Target, a lytic transglycosylase domain-containing protein from a Nitrospirota bacterium: MEAYAIAEAVYAAVEENPDLNGFVILCLMKTESNYDRKAISHKGYSGLMQTPGMSGYIDLDVRWGVRILKEKLELANYDLKKAIALYKGGNNRLARKQAEEFMRRWRKVSREMI

Starting design, a 72-residue minibinder: MSKKKKKKRRKELEKLKRVFRKLNRFVRRRLKSISKSKSSAAKAIKRILKIWLFLTFFLFMYVLDLLDELDD

Here is the predicted structure of the unmutated complex.
């Protein structure tokens, strides 16, 4: 299990991008790959954060996905739900439904943990 | 798995969930207490604590998955 390496990579990504929430990154990563470094979608997205490709190195793949998330947050004026929809597929019904499901899970986890 | 074993496993997972929650909150409090310090020692401690923060959250989510599997 690469839990420590993932936690370290998230720390590094948040230090590089201090406006991002590391718990959000972990929750997104969970919904994208269930922490499977080798996950590949039928559309060719791969890795921990389901980026358009993957290096196979945890730190680089997390950094890549976080950069994409930051871009989506900026496009969404830091509205998290909208940013997650953009991350998952953009402005379409499936992406919006997935973002609603992410928000429900995020709110539950943050209430119970944080 | 029998009802008795399933109930015992659930109780164990709920306890583990509470442990990770308490650890996460403890780490958050320690980070807050040193948040204004800029010494090199404080920076090293902050790094370790932040990594532990994310690790305990990761483990908490893993326990949630196990609880969900038990309900199925």
């Amino acid at each position: 299990m690469e839990a420590y390496a993932i936690a370290e990579a998230v720390y590094a990504a948040v230090e590089e991008n201090p406006d991002l929430n590391g718990f959000v990154i972990l929750c997104l990563m969970k919904t994208e790959s269930n922490y499977d470094r080798k996950a590949i979608s039928h559309k060719g997205y791969s890795g921990l954060m389901q980026t358009p490709g993957m290096s196979g190195y945890i730190d680089l793949d997390v950094r890549w996905g976080v950069r994409i998330l930051k871009e989506k947050l900026e496009l969404a004026n830091y509205d998290l739900k909208k940013a997650i929809a953009l991350y998952k597929g953009g402005n379409n019904r499936l992406a919006r439904k997935q973002a609603e499901e992410f928000m429900r899970r995020w709110r539950k986890v943050s209430r119970e943990m944080i | 798995m029998s009802k008795k074993k399933k109930k015992k496993r659930r109780k164990e997972l709920e306890k583990l969930k509470r442990v990770f929650r308490k650890l996460n909150r403890f780490v958050r409090r320690r980070l807050k207490s040193i948040s204004k310090s800029k010494s090199s020692a404080a920076k090293a401690i902050k790094r370790i604590l932040k990594i532990w923060l994310f690790l305990t959250f990761f483990l908490f989510m893993y326990v949630l998955d196990l609880l969900d599997e038990l309900d199925d």

The target's site was mostly helical. Its nonpolar surface included A3, I6, A7, V10, Y11, F23, L26, V109 and M113, with charged E8, E15, K30 and E112 alongside. The binder laid helix 2 across this surface, from R47 to D65, while helix 1 mainly met the target's C-terminal end. All structures and outcomes here are computed predictions, plausible but untested by experiment.

## Design 1: positions 17, 50 and 51

With K17->N in helix 1 and K50->P and I51->M in helix 2, the binder was predicted to associate far less readily than the start, which remained the working design. K17 and K50 had formed salt bridges with target E112 and E15, and I51 had rested against target Y4, A7, E8 and Y11. The variant could not be placed reliably. Proline may have disrupted helix 2, although its effect was not isolated.

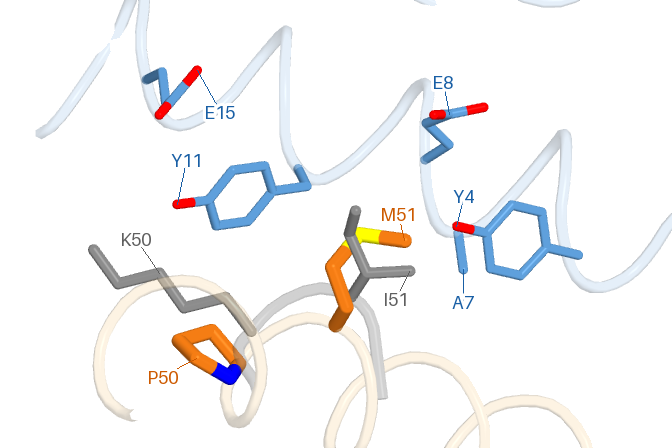
I51->M and K50->P near target Y4, E8, Y11 and E15, with old side chains gray, new ones orange and target residues blue. Each close-up shows one of several predicted models, with close polar atoms joined by dashes; some don't hold up in repeat predictions, and the text doesn't count them.

## Design 2: position 25

Here R25->K kept predicted binding about steady. The helix 1 arginine had only grazed target R111 through I114, and lysine made no lasting contact, so there was probably little to lose. The edit was not kept.

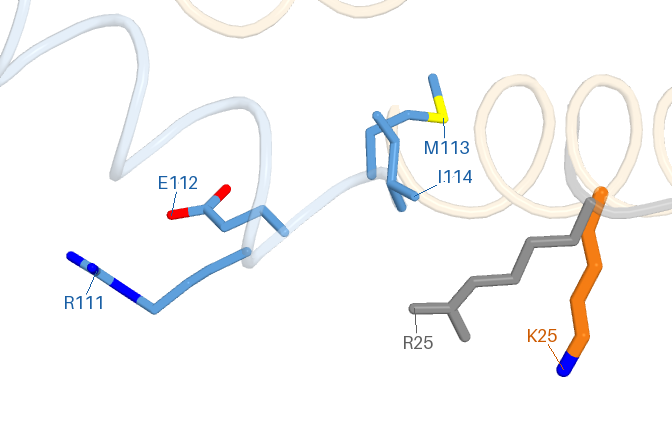
R25->K beside target R111, E112, M113 and I114.

## Design 3: positions 61 and 64

The binder with M61->I and L64->N, both in helix 2, was expected to bind more avidly than the working design. Isoleucine retained methionine's contacts with target L26 and C27, and traded Y35 and V109 for K30. L64 had merely brushed target V109 and E112, whereas asparagine hydrogen-bonded to E112. An amide plausibly suited that charged neighbor better, though either edit could have supplied the gain. Both were carried forward.

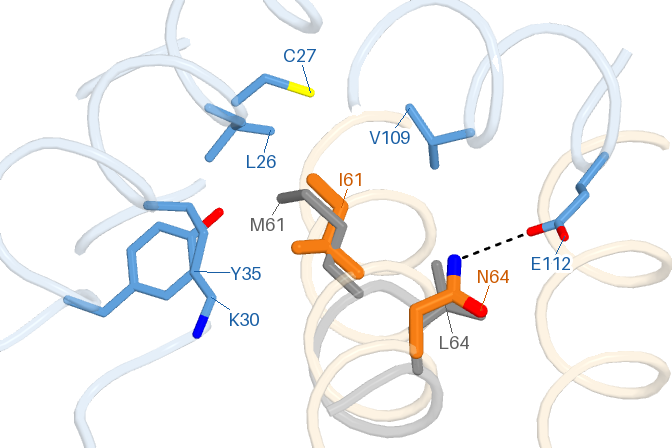
M61->I and L64->N among target L26, C27, K30, V109 and E112.

## Design 4: position 58

For predicted binding, F58->I was beneficial, and it joined the working design. In the middle of helix 2, phenylalanine had touched target M1, A3, I6, L26 and Y35. Isoleucine kept these partners and also reached A7, suggesting that a compact, branched side chain fitted this nonpolar patch better than a ring.

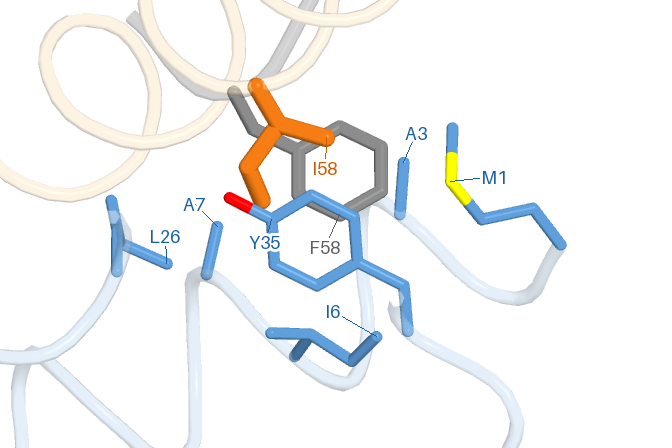
F58->I among target M1, A3, I6, A7, L26 and Y35.

## Design 5: positions 21 and 57

Swapping in R21->K and F57->E was predicted to leave an about equally good binder, and neither was kept. Glutamate held on to target F23 and M113 but lost the ring's contacts with L26, V109 and I114. Lysine stayed against target M113 and added hydrogen bonds to the backbone of E112 and I114. Those bonds, with extra packing by binder I61, may have offset the loss.

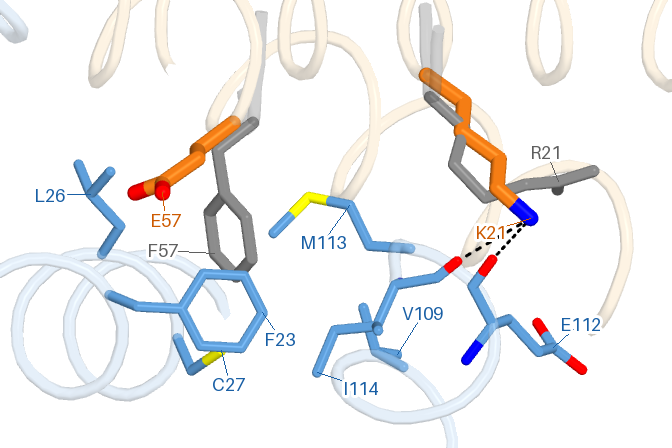
F57->E and R21->K near target F23, L26, E112, M113 and I114.

## Design 6: positions 21, 28 and 50

In the modelled complex, the variant with R21->Q, R28->H and K50->E bound about as favorably as the working design, which stayed unchanged. Position 21 exchanged packing against target M113 for a hydrogen bond to the E112 backbone, and position 28 let go of target I114. E50 still touched target Y11 but lost the salt bridge to E15, which suggested that this bridge was dispensable.

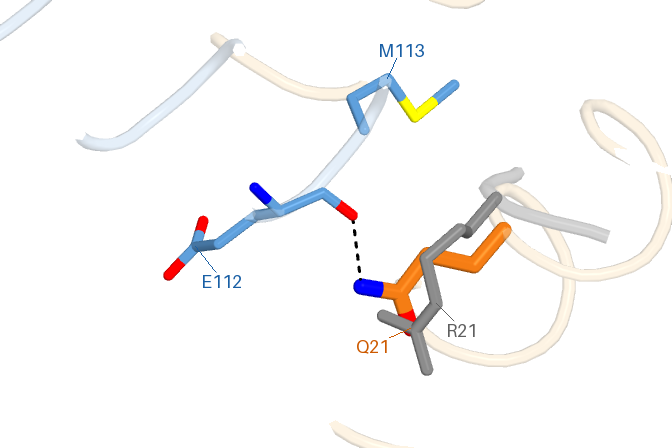
R21->Q beside target E112 and M113.

## Design 7: positions 60 and 65

The variant with F60->L and D65->F was predicted to associate far less readily than the working design, and was dropped. In helix 2, F60 had covered target V109, E112 and M113, while D65 had paired with target K30. No dependable binding arrangement emerged afterward. Either the smaller side chain or the missing charge could have been responsible.

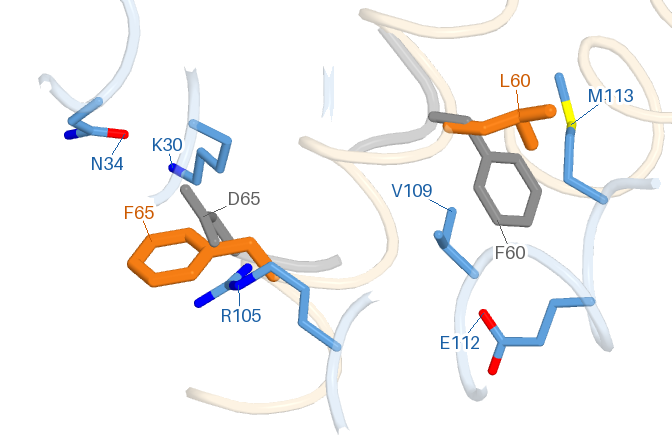
F60->L and D65->F, laid onto the earlier design's pose, near target K30, V109, E112 and M113.

## Design 8: positions 47 and 54

Here R47->Q and F54->A sharply lowered predicted binding, and both were discarded. Glutamine stayed against target Y11 but lost arginine's salt bridge to E8. F54 had reached from helix 2 into a patch formed by target A7, V10, Y11, G22, F23 and L26, where alanine touched only A7. Leaving that surface unfilled was probably costly, though the lost bridge may have contributed.

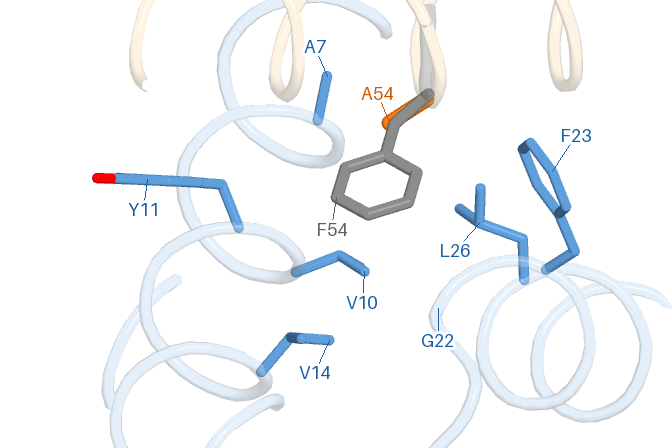
F54->A among target A7, V10, Y11, F23 and L26.

## Design 9: positions 47 and 54 again

The binder with R47->K and F54->E was expected to bind less avidly than the working design, and was set aside. Lysine, although positive, also lost the bridge to target E8. Glutamate reached target A7, V10, Y11 and L26 and hydrogen-bonded to the Y11 backbone, but missed G22 and F23. It filled more space than alanine, probably at the price of placing a charge in nonpolar surroundings.

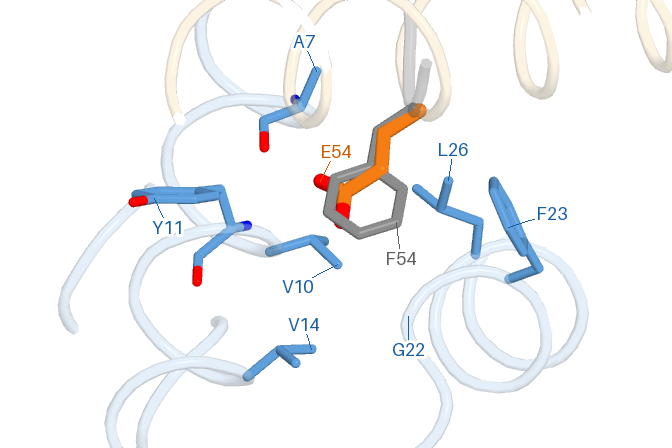
F54->E among target A7, V10, Y11, G22, F23 and L26.

## Design 10: positions 55 and 61

For computed binding, L55->D with I61->L was essentially inconsequential, and the pair was not kept. Aspartate in helix 2 retained target A3 but lost Y4. Leucine at 61 added target Y35 and V109 to the existing K30 contact. Either the effects cancelled or both positions were tolerant.

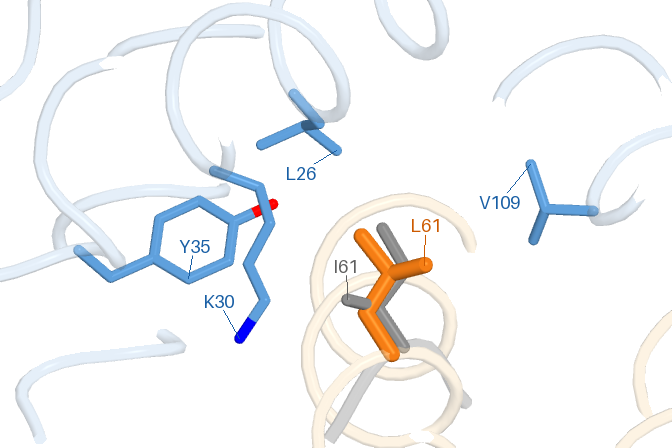
I61->L near target L26, K30, Y35 and V109.

## Design 11: position 65

Swapping in D65->F alone was predicted to leave a much weaker binder, so the working design stood. The salt bridge to target K30 disappeared, the ring settled against target Y35, and the binder sat differently on the site. The charge pair had apparently helped to position helix 2, and its loss might also explain design 7.

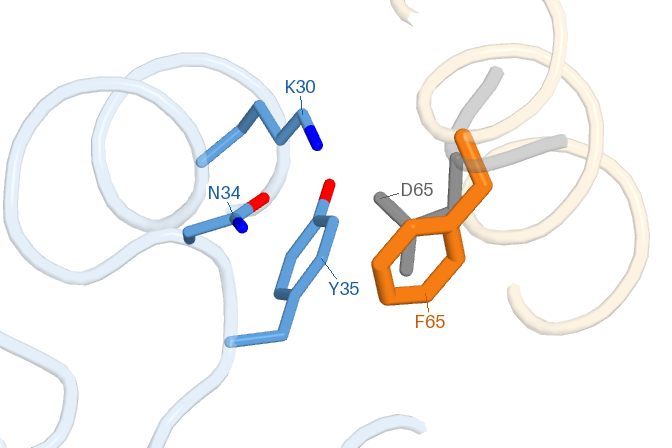
D65->F near target K30, N34 and Y35, with the old binder laid onto the new pose.

## Design 12: position 50

In the modelled complex, the K50->Y variant bound about as favorably as the working design and did not replace it. Tyrosine lay against target Y11, as lysine had, but gave up the bridge to E15. As in design 6, a positive charge seemed unnecessary here.

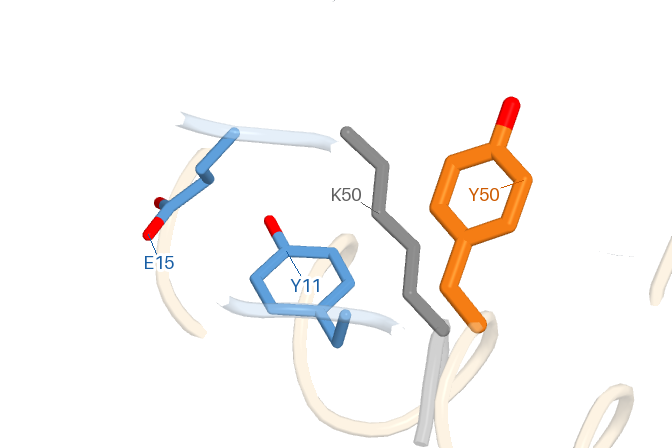
K50->Y beside target Y11 and E15.

## Design 13: positions 21 and 65

With R21->K and D65->A, the binder was predicted to associate far less readily than the working design, and neither edit was retained. Position 21 still touched target M113. Alanine, however, could not bridge to target K30 and scarcely reached it, and the binder shifted. Since R21->K had been tolerated in design 5, losing the aspartate was the likelier cause.

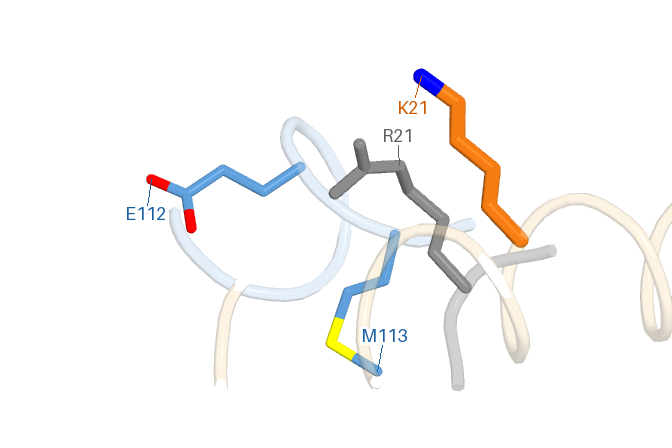
R21->K beside target E112 and M113.

## Design 14: positions 54, 57 and 60

Here F54->L, F57->L and F60->L together lowered predicted binding and were rejected. Each leucine covered less of the target than its ring had: position 54 lost F23, position 57 lost I114, and position 60 lost V109 and E112. Side-chain size seemed to matter along this face of helix 2, although no single edit could be blamed.

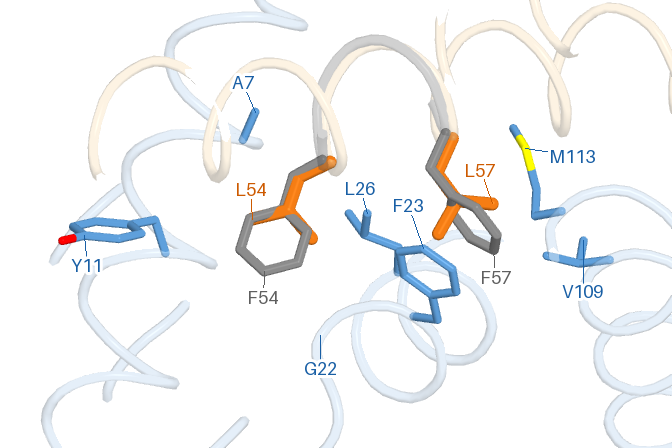
F54->L and F57->L among target A7, Y11, F23, L26, V109 and M113.

## Design 15: positions 50, 51 and 60

The binder with K50->G, I51->Y and F60->I was expected to bind less avidly than the working design, and was dropped. Glycine lost the bridge to target E15 and hardly met Y11. Tyrosine kept target Y4 and E8 but lost A7 and Y11, while isoleucine retained only target M113. Thinner packing and glycine's tendency to loosen helices were both plausible causes.

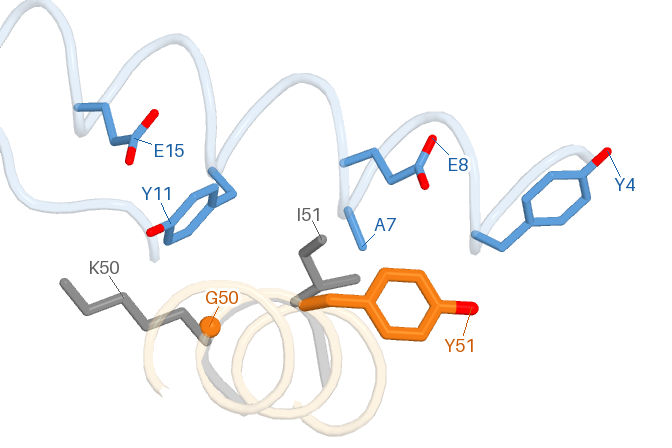
I51->Y and K50->G near target Y4, A7, E8, Y11 and E15.

## Design 16: position 60

For predicted binding, F60->W made little difference, and it was not adopted. Tryptophan covered target V109, E112 and M113 just as phenylalanine had, although binder N64 lost its hydrogen bond to target E112. Either aromatic side chain appeared able to span this patch.

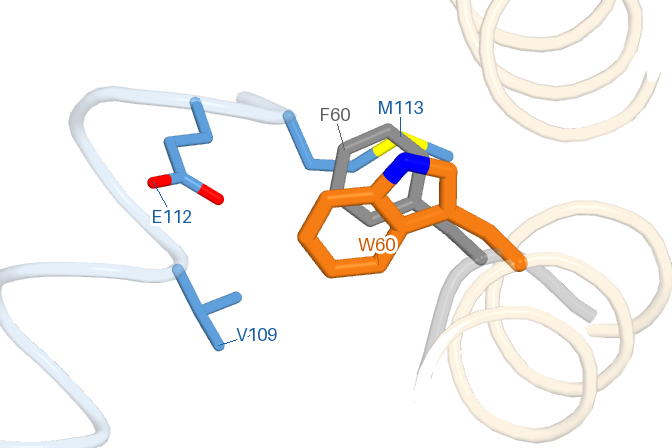
F60->W beside target V109, E112 and M113.

## Design 17: positions 50, 55 and 72

Swapping in K50->Y, L55->V and D72->Q was predicted to give a stronger binder, and all three entered the working design. Tyrosine kept target Y11 without the E15 bridge, and valine kept target A3 without Y4. Position 72, in the binder's terminal loop, had no stable target contact before or after. Binder N24 gained a hydrogen bond to the backbone of target M113, but the edited residues' own contacts did not explain the gain. K50->Y alone had been neutral, so the other edits or the combination presumably mattered.

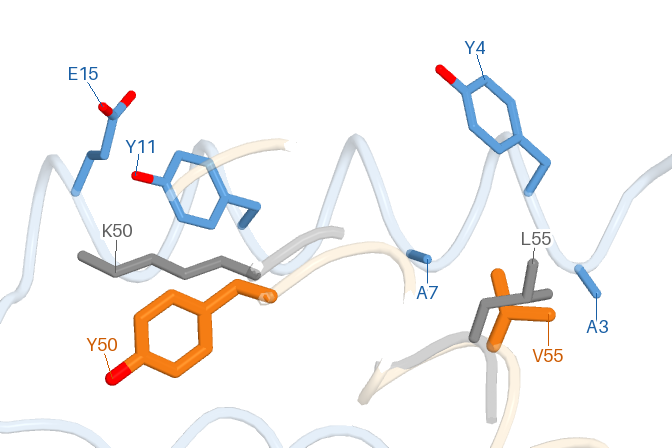
L55->V and K50->Y near target A3, Y4, Y11 and E15.

## Design 18: positions 43 and 69

In the modelled complex, the variant with K43->R and E69->D bound about as favorably as the working design, and was not kept. Neither helix 2 position had engaged the target before. D69 remained free, while R43 formed a salt bridge with target E15. Peripheral charge pairs often add little, because water competes for both partners.

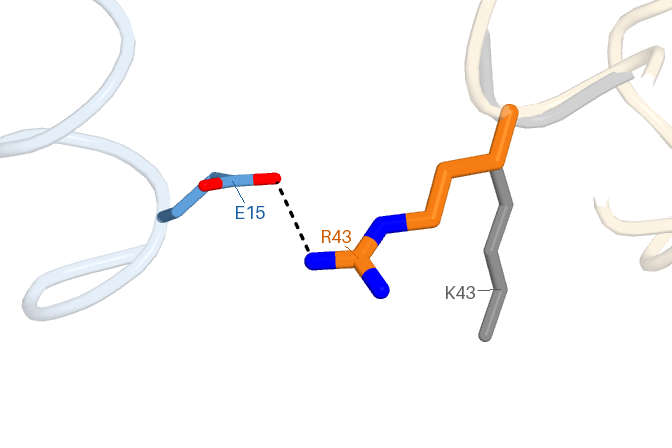
K43->R beside target E15.

## Design 19: positions 54 and 65

The variant with F54->L and D65->F was predicted to associate less readily than the working design, and was discarded. This time leucine retained all of F54's target partners. F65 leaned on target K30 without a salt bridge, and binder N64 lost its hydrogen bond to target E112. The missing charge was again a likely cause. The drop was milder than in design 11, perhaps because binder Y50 gained contact with target F23, and binder W52 and V55 with target Y4.

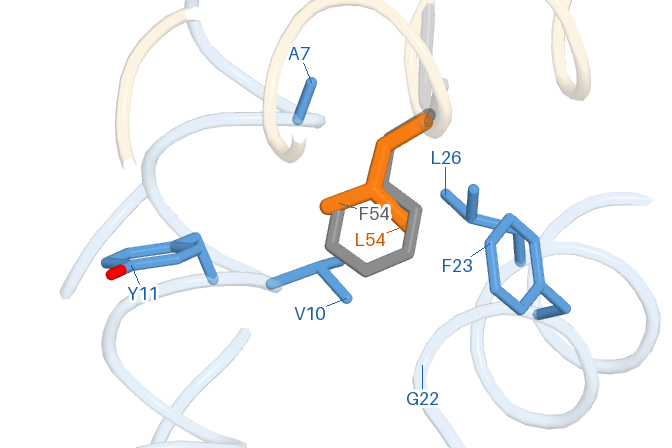
F54->L among target A7, V10, Y11, G22, F23 and L26.

## The resulting binder

Design 17 was the best overall, with predicted binding far better than the start. It carried K50->Y, L55->V, F58->I, M61->I, L64->N and D72->Q.

Its sequence: MSKKKKKKRRKELEKLKRVFRKLNRFVRRRLKSISKSKSSAAKAIKRILYIWLFVTFILFIYVNDLLDELDQ

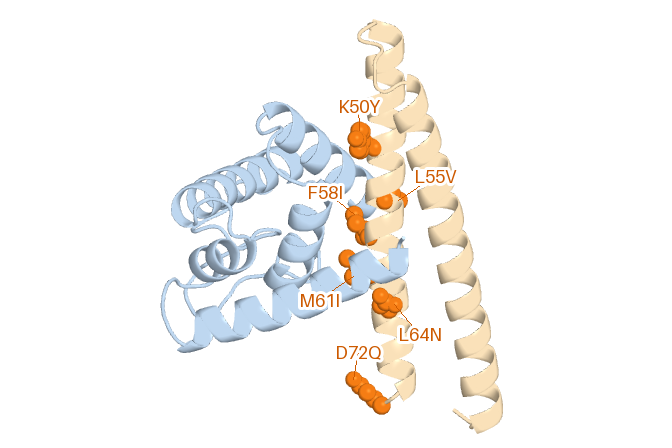
The whole final complex, with the target pale blue, the binder pale orange and side chains that differ from the start as orange spheres.

## What this target wanted

The predictions favored a nonpolar face on helix 2 with polar partners at its ends. At its center, they preferred F54 against target A7, V10, Y11, F23 and L26, and compact isoleucine over phenylalanine at 58. The clearest polar requirement was aspartate at 65, opposite target K30. From combined edits came more tentative support for R47 opposite target E8, I51 against target A7, an aromatic at 60 over target V109 and M113, and an aliphatic residue at 61 with N64 bonding to target E112.

Binder positions 21, 25, 28, 50 and 55 accepted substitutions, and even the well-packed F57 was replaceable in one combination. A salt bridge to target E15 appeared optional. The predictions argued against removing the charge at 65, shrinking or charging position 54, and trimming the rings at 54, 57 and 60 together, and probably also against proline or glycine at position 50 in the binding helix.